# Antibody substitutions at the helical face of a WXG100 protein

The target was a WXG100 family type VII secretion target from Microbacteriaceae. Its site lay on helices, where nonpolar side chains sat among many charged ones.

Target sequence: MAGVIADPKDLRNVRSALDRCQKDIDRALAQVRGTLRSANWRDDRRVKFEKDLESLLGSIARFSKDADELKTYLGRKADELDRFLSN

The binder was an antibody Fv with a heavy chain (HC) and a light chain (LC).

Starting design: VH: EVQLVQSGAEVKKPGSSVKVSCKASGGSISSFSVNWVRQAPGQGLEWMGGIYLYVDEINYAQKFQGRVTITADESTSTAYMELSSLRSEDTAVYFCARFKGLLNLNLDIWGQGTMVTVSS VL: QSVLTQPPSASGTPGLRVTISCSGSSSNVGSLGINWYQHLPGTAPKLLIHSNNERPSGVPDRFSGSKSGTSASLAISGLQSEDEADYYCAAVVLLTASQVFGGGTKLTVL

A model of the two together, with the target as the first chain:
């Protein structure tokens, strides 16, 4: 098997897991945002929380960028392996 | 590839409403956030609001809250923006555009734009 | 209050380098990144730069972005006549899942 270290199905499973992780983060952020918008809460602790949340999002955005790049690689590699193995 | 195709130009009278459509192809309308941006003559780009069906979220710019309604229909893969109580300053080109997700808040795919003219 | 200020116009000479500035009104403006959009007359806007300095696939490397503190910059090297367009910076807003656009810069290629 060319690239003997990888199974195309497993590469696609990892891609799918990364996609689900990104979507789960999207859902969690939407829930927090929706709750904050409707909350009767107007003090300095809310301002600090929003700033802390923005800082955390900056760190998570780098993960999401890396995940997008890896998903592209995994899909391409799996397709290449499928063509090789079918021949 | 995802593509966004908008409805055609509209001419409206003051006090009426307009509803612009944005049809997605090459992907599910529910899998990304559809956003609306307008540009009035001689002015810059202005974000109006967005809808992300996957997470059941709709957001509106404060300036348009109360006048804009954004909806989407997954069965037809189409998002809609309705602007009510139109006035002459609402004359603009209205674009739909995509955020890929809430961690990718950049508008990487745009519709072709819809000219809305408000005149008496 | 988040306000992005751009010069209303800029000009450059074909083959040379031009920069377009984007200044935030406070230290928190653009903390989640600055995006840049190109808007050619009669077309839809196009994403040129995201996350301060990242080029999407298909954007030539003569476009580059940078950010220092509350100031961001778009640079265009090897300026070409088709680069004549409006350029917008935008700051990401977490709580509304949105962007605040700068006023735009009309670039003229002389």

Numbering is sequential along each chain, and residues without an HC or LC label belong to the target. All structures and outcomes were computed, so each verdict is a prediction and none comes from an assay. Each mutant was built on and compared with the current lead, initially the starting design.

## CDR-L3 and the heavy-chain loops

Mutant 1, HC p.Glu57Gln with LC p.Leu94Lys, was predicted to be neutral. In CDR-H2, HC Gln57 gave up the salt bridges to Arg33 and Arg37. In CDR-L3, LC Lys94 exchanged packing on Leu53 and Leu57 and a backbone hydrogen bond to Arg33 for contact with Glu54. New hydrogen bonds from LC Ser31 may have offset these losses.

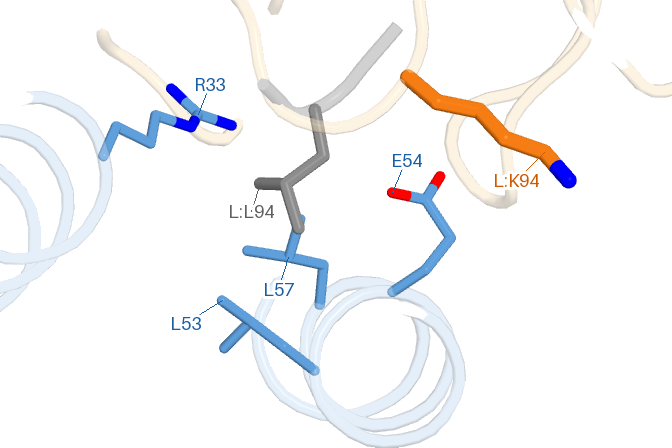
LC p.Leu94Lys is shown with Arg33, Leu53, Glu54 and Leu57, with the old side chain gray, the new one orange and target residues blue. Only one of the repeated predictions is pictured each time, with dashes for its possible hydrogen bonds; some don't hold up in repeat predictions, and the text doesn't count them.

Mutant 2, LC p.Leu94Ile, was predicted to be beneficial and became the current lead. Isoleucine kept the Arg33 backbone bond and Leu57 packing, left Leu53, and added both packing and a backbone bond at Glu54. Its branching close to the backbone may have suited this spot while preserving nonpolar contact.

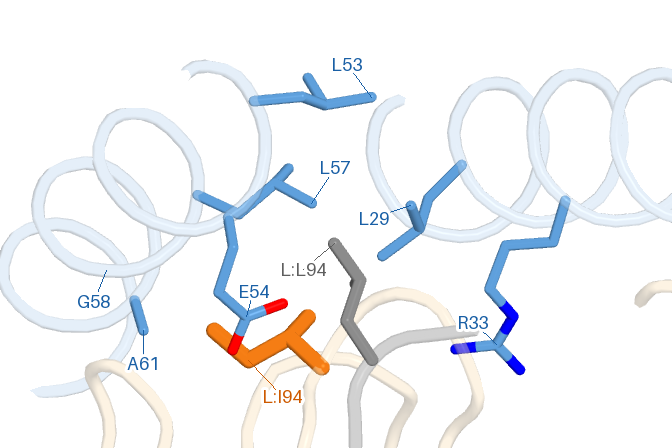
LC p.Leu94Ile is shown with Arg33, Leu53, Glu54 and Leu57.

Mutant 3 combined HC p.Tyr52Phe and HC p.Phe99Ala, a pair expected to help, and both were carried forward. Without the hydroxyl, HC Phe52 lost its hydrogen bond to Asp26, and the packing there went too. HC position 99, in CDR-H3, made no lasting target contact in either form. The contacts did not explain the gain.

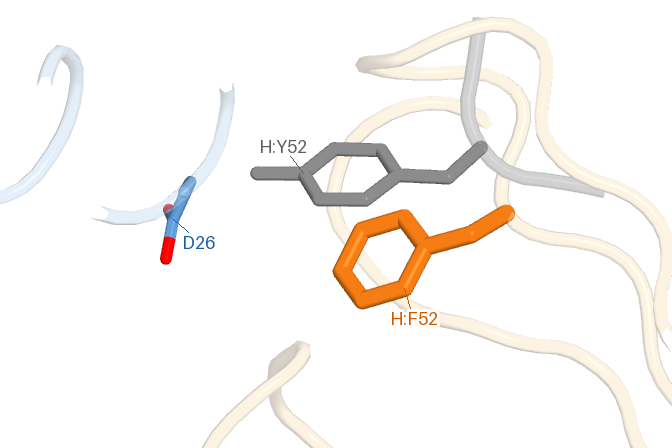
HC p.Tyr52Phe is shown with Asp26.

For mutant 4, LC p.Val93Arg, no change was predicted. Both side chains only grazed Glu54, and the new positive charge formed no salt bridge.

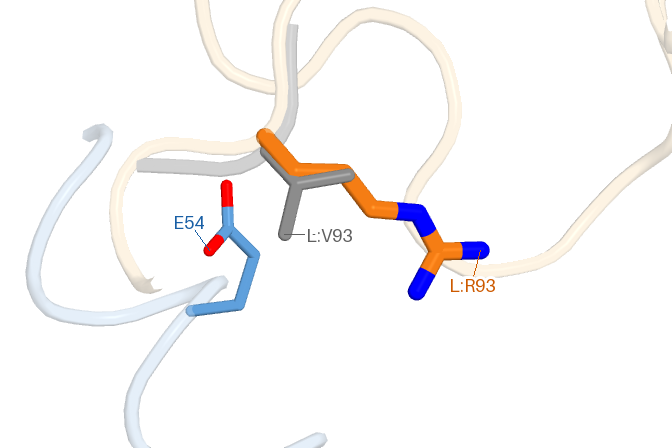
LC p.Val93Arg is shown with Glu54.

Mutant 5, LC p.Ser31Asp with LC p.Ile94Leu, was also predicted to be neutral. In CDR-L1, LC Asp31 hydrogen-bonded to Ser55 in place of the similarly charged Glu54. LC Leu94 lost its packing on Glu54 but retained Leu57 and both backbone bonds, which perhaps sufficed.

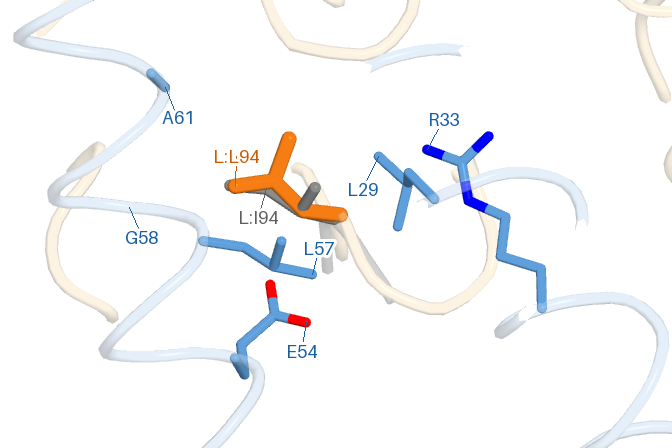
LC p.Ile94Leu is shown with Arg33, Glu54 and Leu57.

## CDR-H3 and the light-chain loops

Mutant 6, HC p.Leu102Arg, was expected to make no difference. Leucine had lain against Asp26, Leu29, Ala30 and Arg33. Arginine reached toward Gln22 and formed salt bridges with Asp19 and Asp26, but also approached the positive Lys71. Repulsion and lost packing plausibly cancelled the new ion pairs.

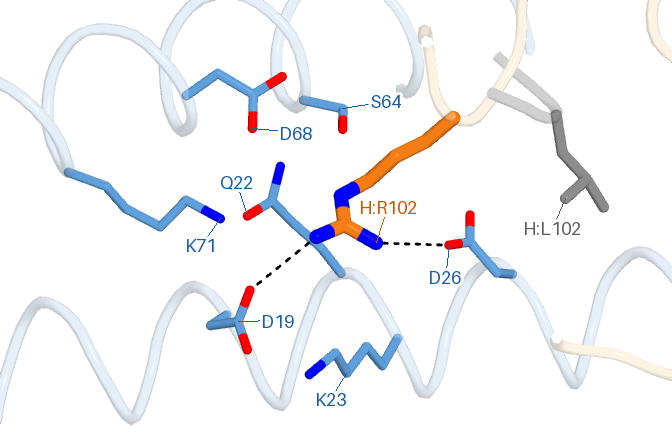
HC p.Leu102Arg is shown with Asp19, Gln22, Asp26 and Lys71.

Mutant 7, LC p.Ser31Tyr with LC p.Ile94Lys, was predicted to be deleterious. LC Tyr31 packed on Glu54 and Leu57, while LC Lys94 lost Leu57 and both backbone bonds. HC Asn59 also lost its hydrogen bond to Arg37. Lysine at LC position 94 had been tolerated in mutant 1, against an earlier lead, so it could not be blamed alone.

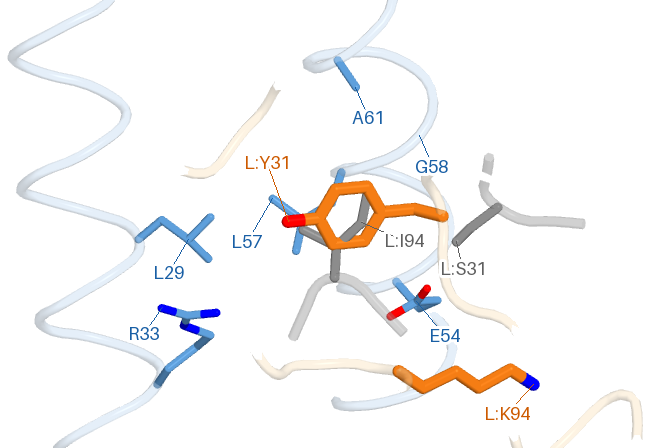
LC p.Ser31Tyr and LC p.Ile94Lys are shown with Arg33, Glu54 and Leu57.

Mutant 8, HC p.Leu103Ala, was expected to hurt. Leucine had covered Leu29 and Ala61, whereas alanine made only a backbone hydrogen bond to Asp26. A methyl group was probably too small to bury this nonpolar patch, and new contacts from CDR-H2 did not compensate.

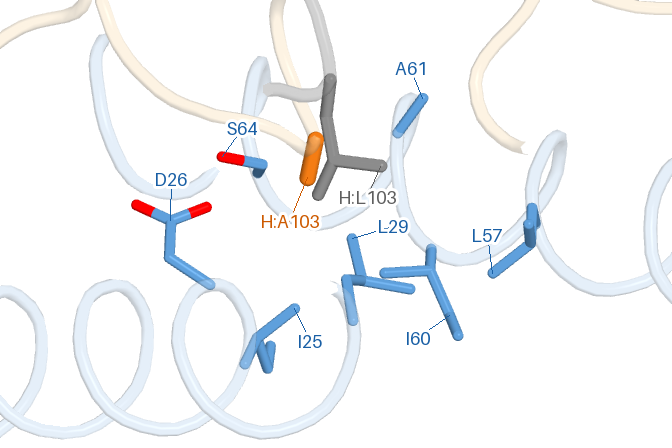
HC p.Leu103Ala is shown with Asp26, Leu29 and Ala61.

In mutant 9, HC p.Asn59Arg and LC p.Leu32Glu were together predicted to be deleterious. HC Arg59 replaced a hydrogen bond to Arg37 with a positive charge near both Arg33 and Arg37. LC Glu32 gained a salt bridge to Lys65, where leucine had merely brushed Gly58 and Ala61. Repulsion among the arginines seemed the likelier cause, though it was not tested separately.

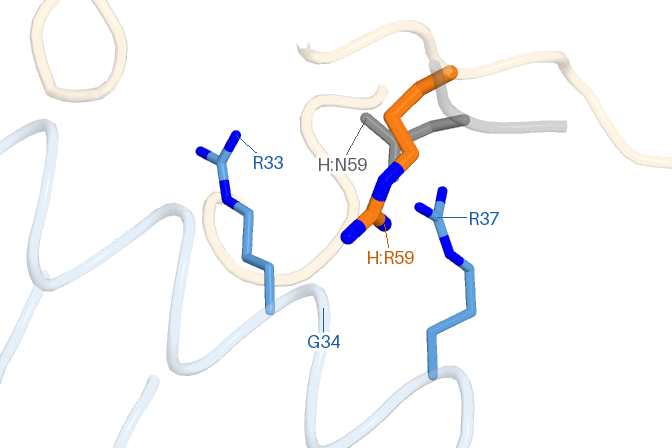
HC p.Asn59Arg is shown with Arg33 and Arg37.

Mutant 10, LC p.Val93His with LC p.Ile94Val, was expected to hurt. LC His93 stayed at the fringe of Glu54. The shorter LC Val94 kept both backbone bonds and Leu57 but no longer packed on Glu54. Mutant 5 had tolerated that same loss, so it was an incomplete explanation.

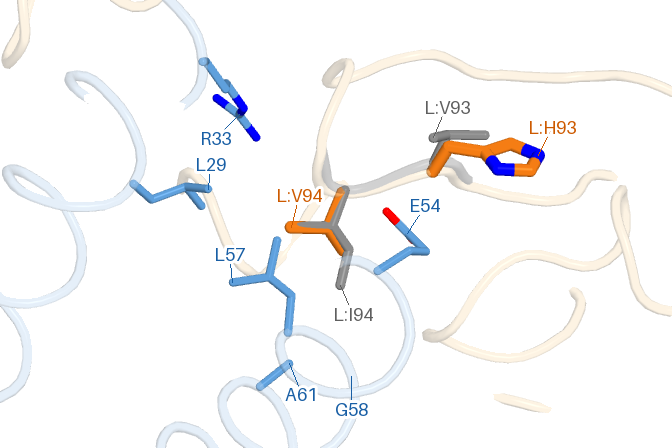
LC p.Ile94Val and LC p.Val93His are shown with Arg33, Glu54 and Leu57.

Mutant 11, LC p.Leu95Arg, was predicted to be strongly deleterious. In the current lead, this leucine packed against Leu36, Glu50, Leu53 and Leu57. Arginine formed salt bridges with Glu50 and Glu54 and kept a backbone bond to Glu54, but lost contact with all three leucines. Exposed ion pairs, which compete with water, were apparently a poor exchange for that hydrophobic cluster.

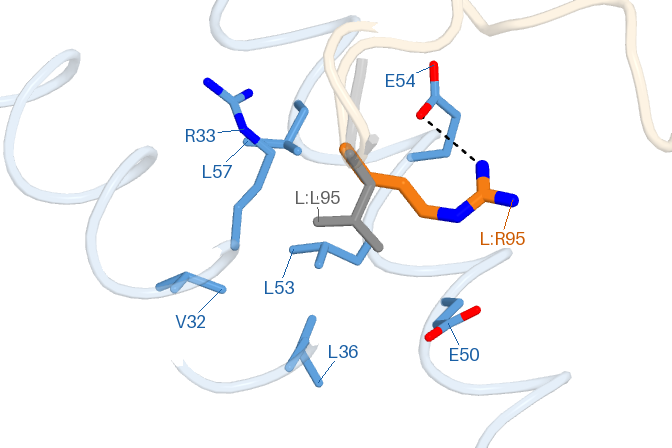
LC p.Leu95Arg is shown with Leu36, Glu50, Leu53, Glu54 and Leu57.

## The heavy-chain loops around Asp26 and Arg33

Mutant 12, HC p.Val55Glu with LC p.Val93Asn, left the prediction essentially unchanged. HC Glu55 traded valine's Ala30 contact for Asp26 and still lay against Arg27, without forming a salt bridge. LC Asn93 remained peripheral, like the other residues tried there.

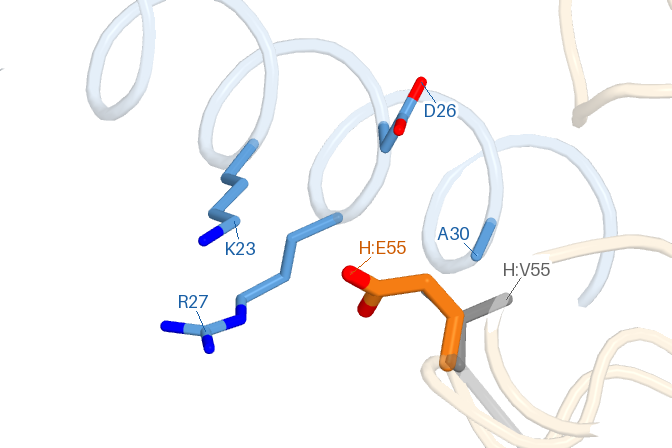
HC p.Val55Glu is shown with Asp26, Arg27 and Ala30.

Mutant 13, HC p.Leu102Val with LC p.Glu54Asp, was predicted to be neutral. HC Val102 kept Asp26 and Leu29 and exchanged packing on Ala30 and Arg33 for a backbone bond to Arg33. In CDR-L2, the shorter LC Asp54 preserved the salt bridge to Lys65.

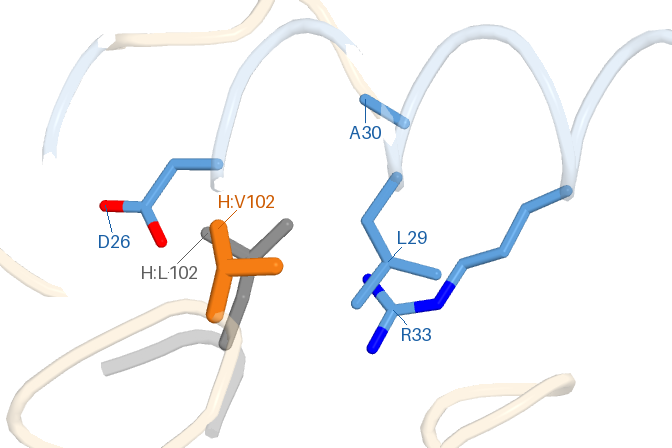
HC p.Leu102Val is shown with Asp26, Leu29, Ala30 and Arg33.

Mutant 14, HC p.Tyr54Gly, was expected neither to help nor to hurt. Removing the ring ended its packing on Asp26, while HC Glu57 and HC Leu102 added contacts with Arg33. The aromatic side chain appeared dispensable.

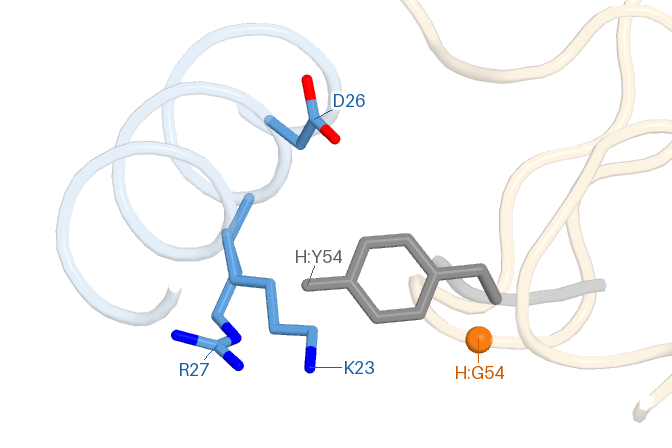
HC p.Tyr54Gly is shown with Lys23, Asp26 and Arg27.

Mutant 15, HC p.Ala99Phe with HC p.Leu102Val, was predicted to be deleterious. HC Val102 made the same contacts as in the neutral mutant 13, and the restored HC Phe99 made no steady ones. Together with mutant 3, this suggested that alanine was preferable at HC position 99, perhaps through an effect on loop shape.

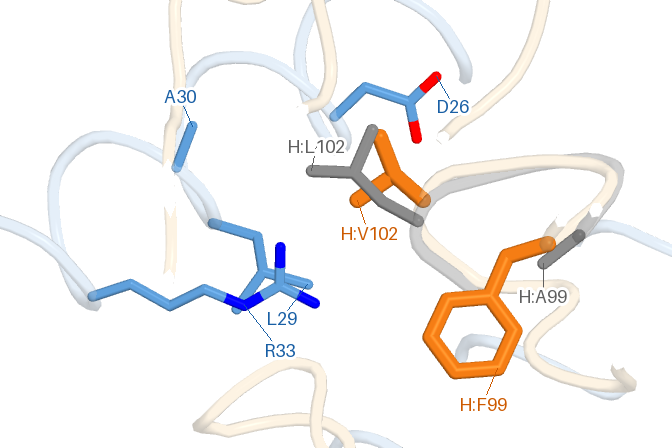
HC p.Leu102Val and HC p.Ala99Phe are shown with Asp26, Leu29, Ala30 and Arg33.

Mutant 16, HC p.Val55Leu with HC p.Leu102Ser, was expected to help, and both substitutions were kept. The longer HC Leu55 added Asp26 to its packing on Arg27 and Ala30. HC Ser102 retained packing only on Asp26 but hydrogen-bonded to Arg33 through both backbone and side chain, and LC Ala97 also came to rest against Arg33. Wider coverage and a polar partner for the arginine could each have contributed.

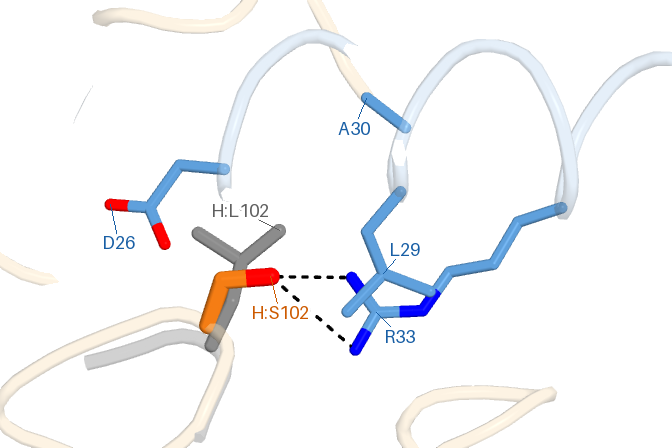
HC p.Leu102Ser is shown with Asp26, Leu29, Ala30 and Arg33.

## The whole interface

Mutant 16 was the best design overall, predicted to be far better than the start and modelled with a confident interface. It carried HC p.Tyr52Phe, p.Val55Leu, p.Phe99Ala and p.Leu102Ser, plus LC p.Leu94Ile.

Final design: VH: EVQLVQSGAEVKKPGSSVKVSCKASGGSISSFSVNWVRQAPGQGLEWMGGIFLYLDEINYAQKFQGRVTITADESTSTAYMELSSLRSEDTAVYFCARAKGSLNLNLDIWGQGTMVTVSS VL: QSVLTQPPSASGTPGLRVTISCSGSSSNVGSLGINWYQHLPGTAPKLLIHSNNERPSGVPDRFSGSKSGTSASLAISGLQSEDEADYYCAAVVILTASQVFGGGTKLTVL

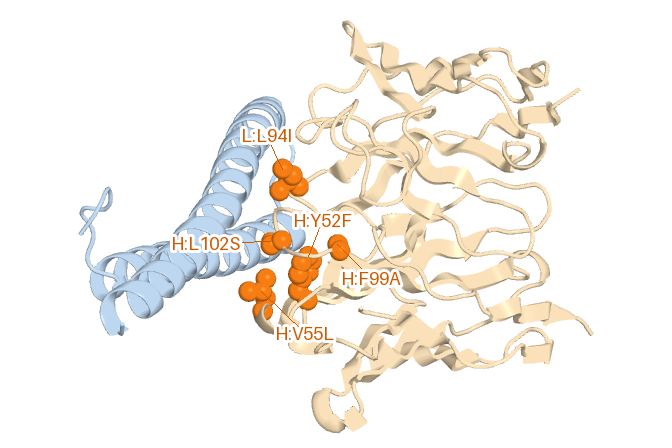
The final complex is shown with the target pale blue, the binder pale orange and side chains that differ from the start as orange spheres.

The predictions favored aliphatic side chains over the target's nonpolar patches: LC Leu95 on Leu36, Leu53 and Leu57, HC Leu103 on Leu29 and Ala61, and LC Ile94 on Leu57 and Glu54. HC Leu55 with HC Ser102 was favored as a pair, and a small residue seemed preferable at HC position 99.

Around this core, the best design met Arg33 with HC Ser102 and HC Glu57, Arg37 with HC Asn59, Glu54 with LC Ser31, and Lys65 with an acid at LC position 54, although not all were shown to be necessary. HC position 54 and LC position 93 appeared permissive. The predictions argued against shrinking HC Leu103, probably against placing positive charge beside Arg33 and Arg37, and most strongly against trading the hydrophobic packing of LC Leu95 for salt bridges.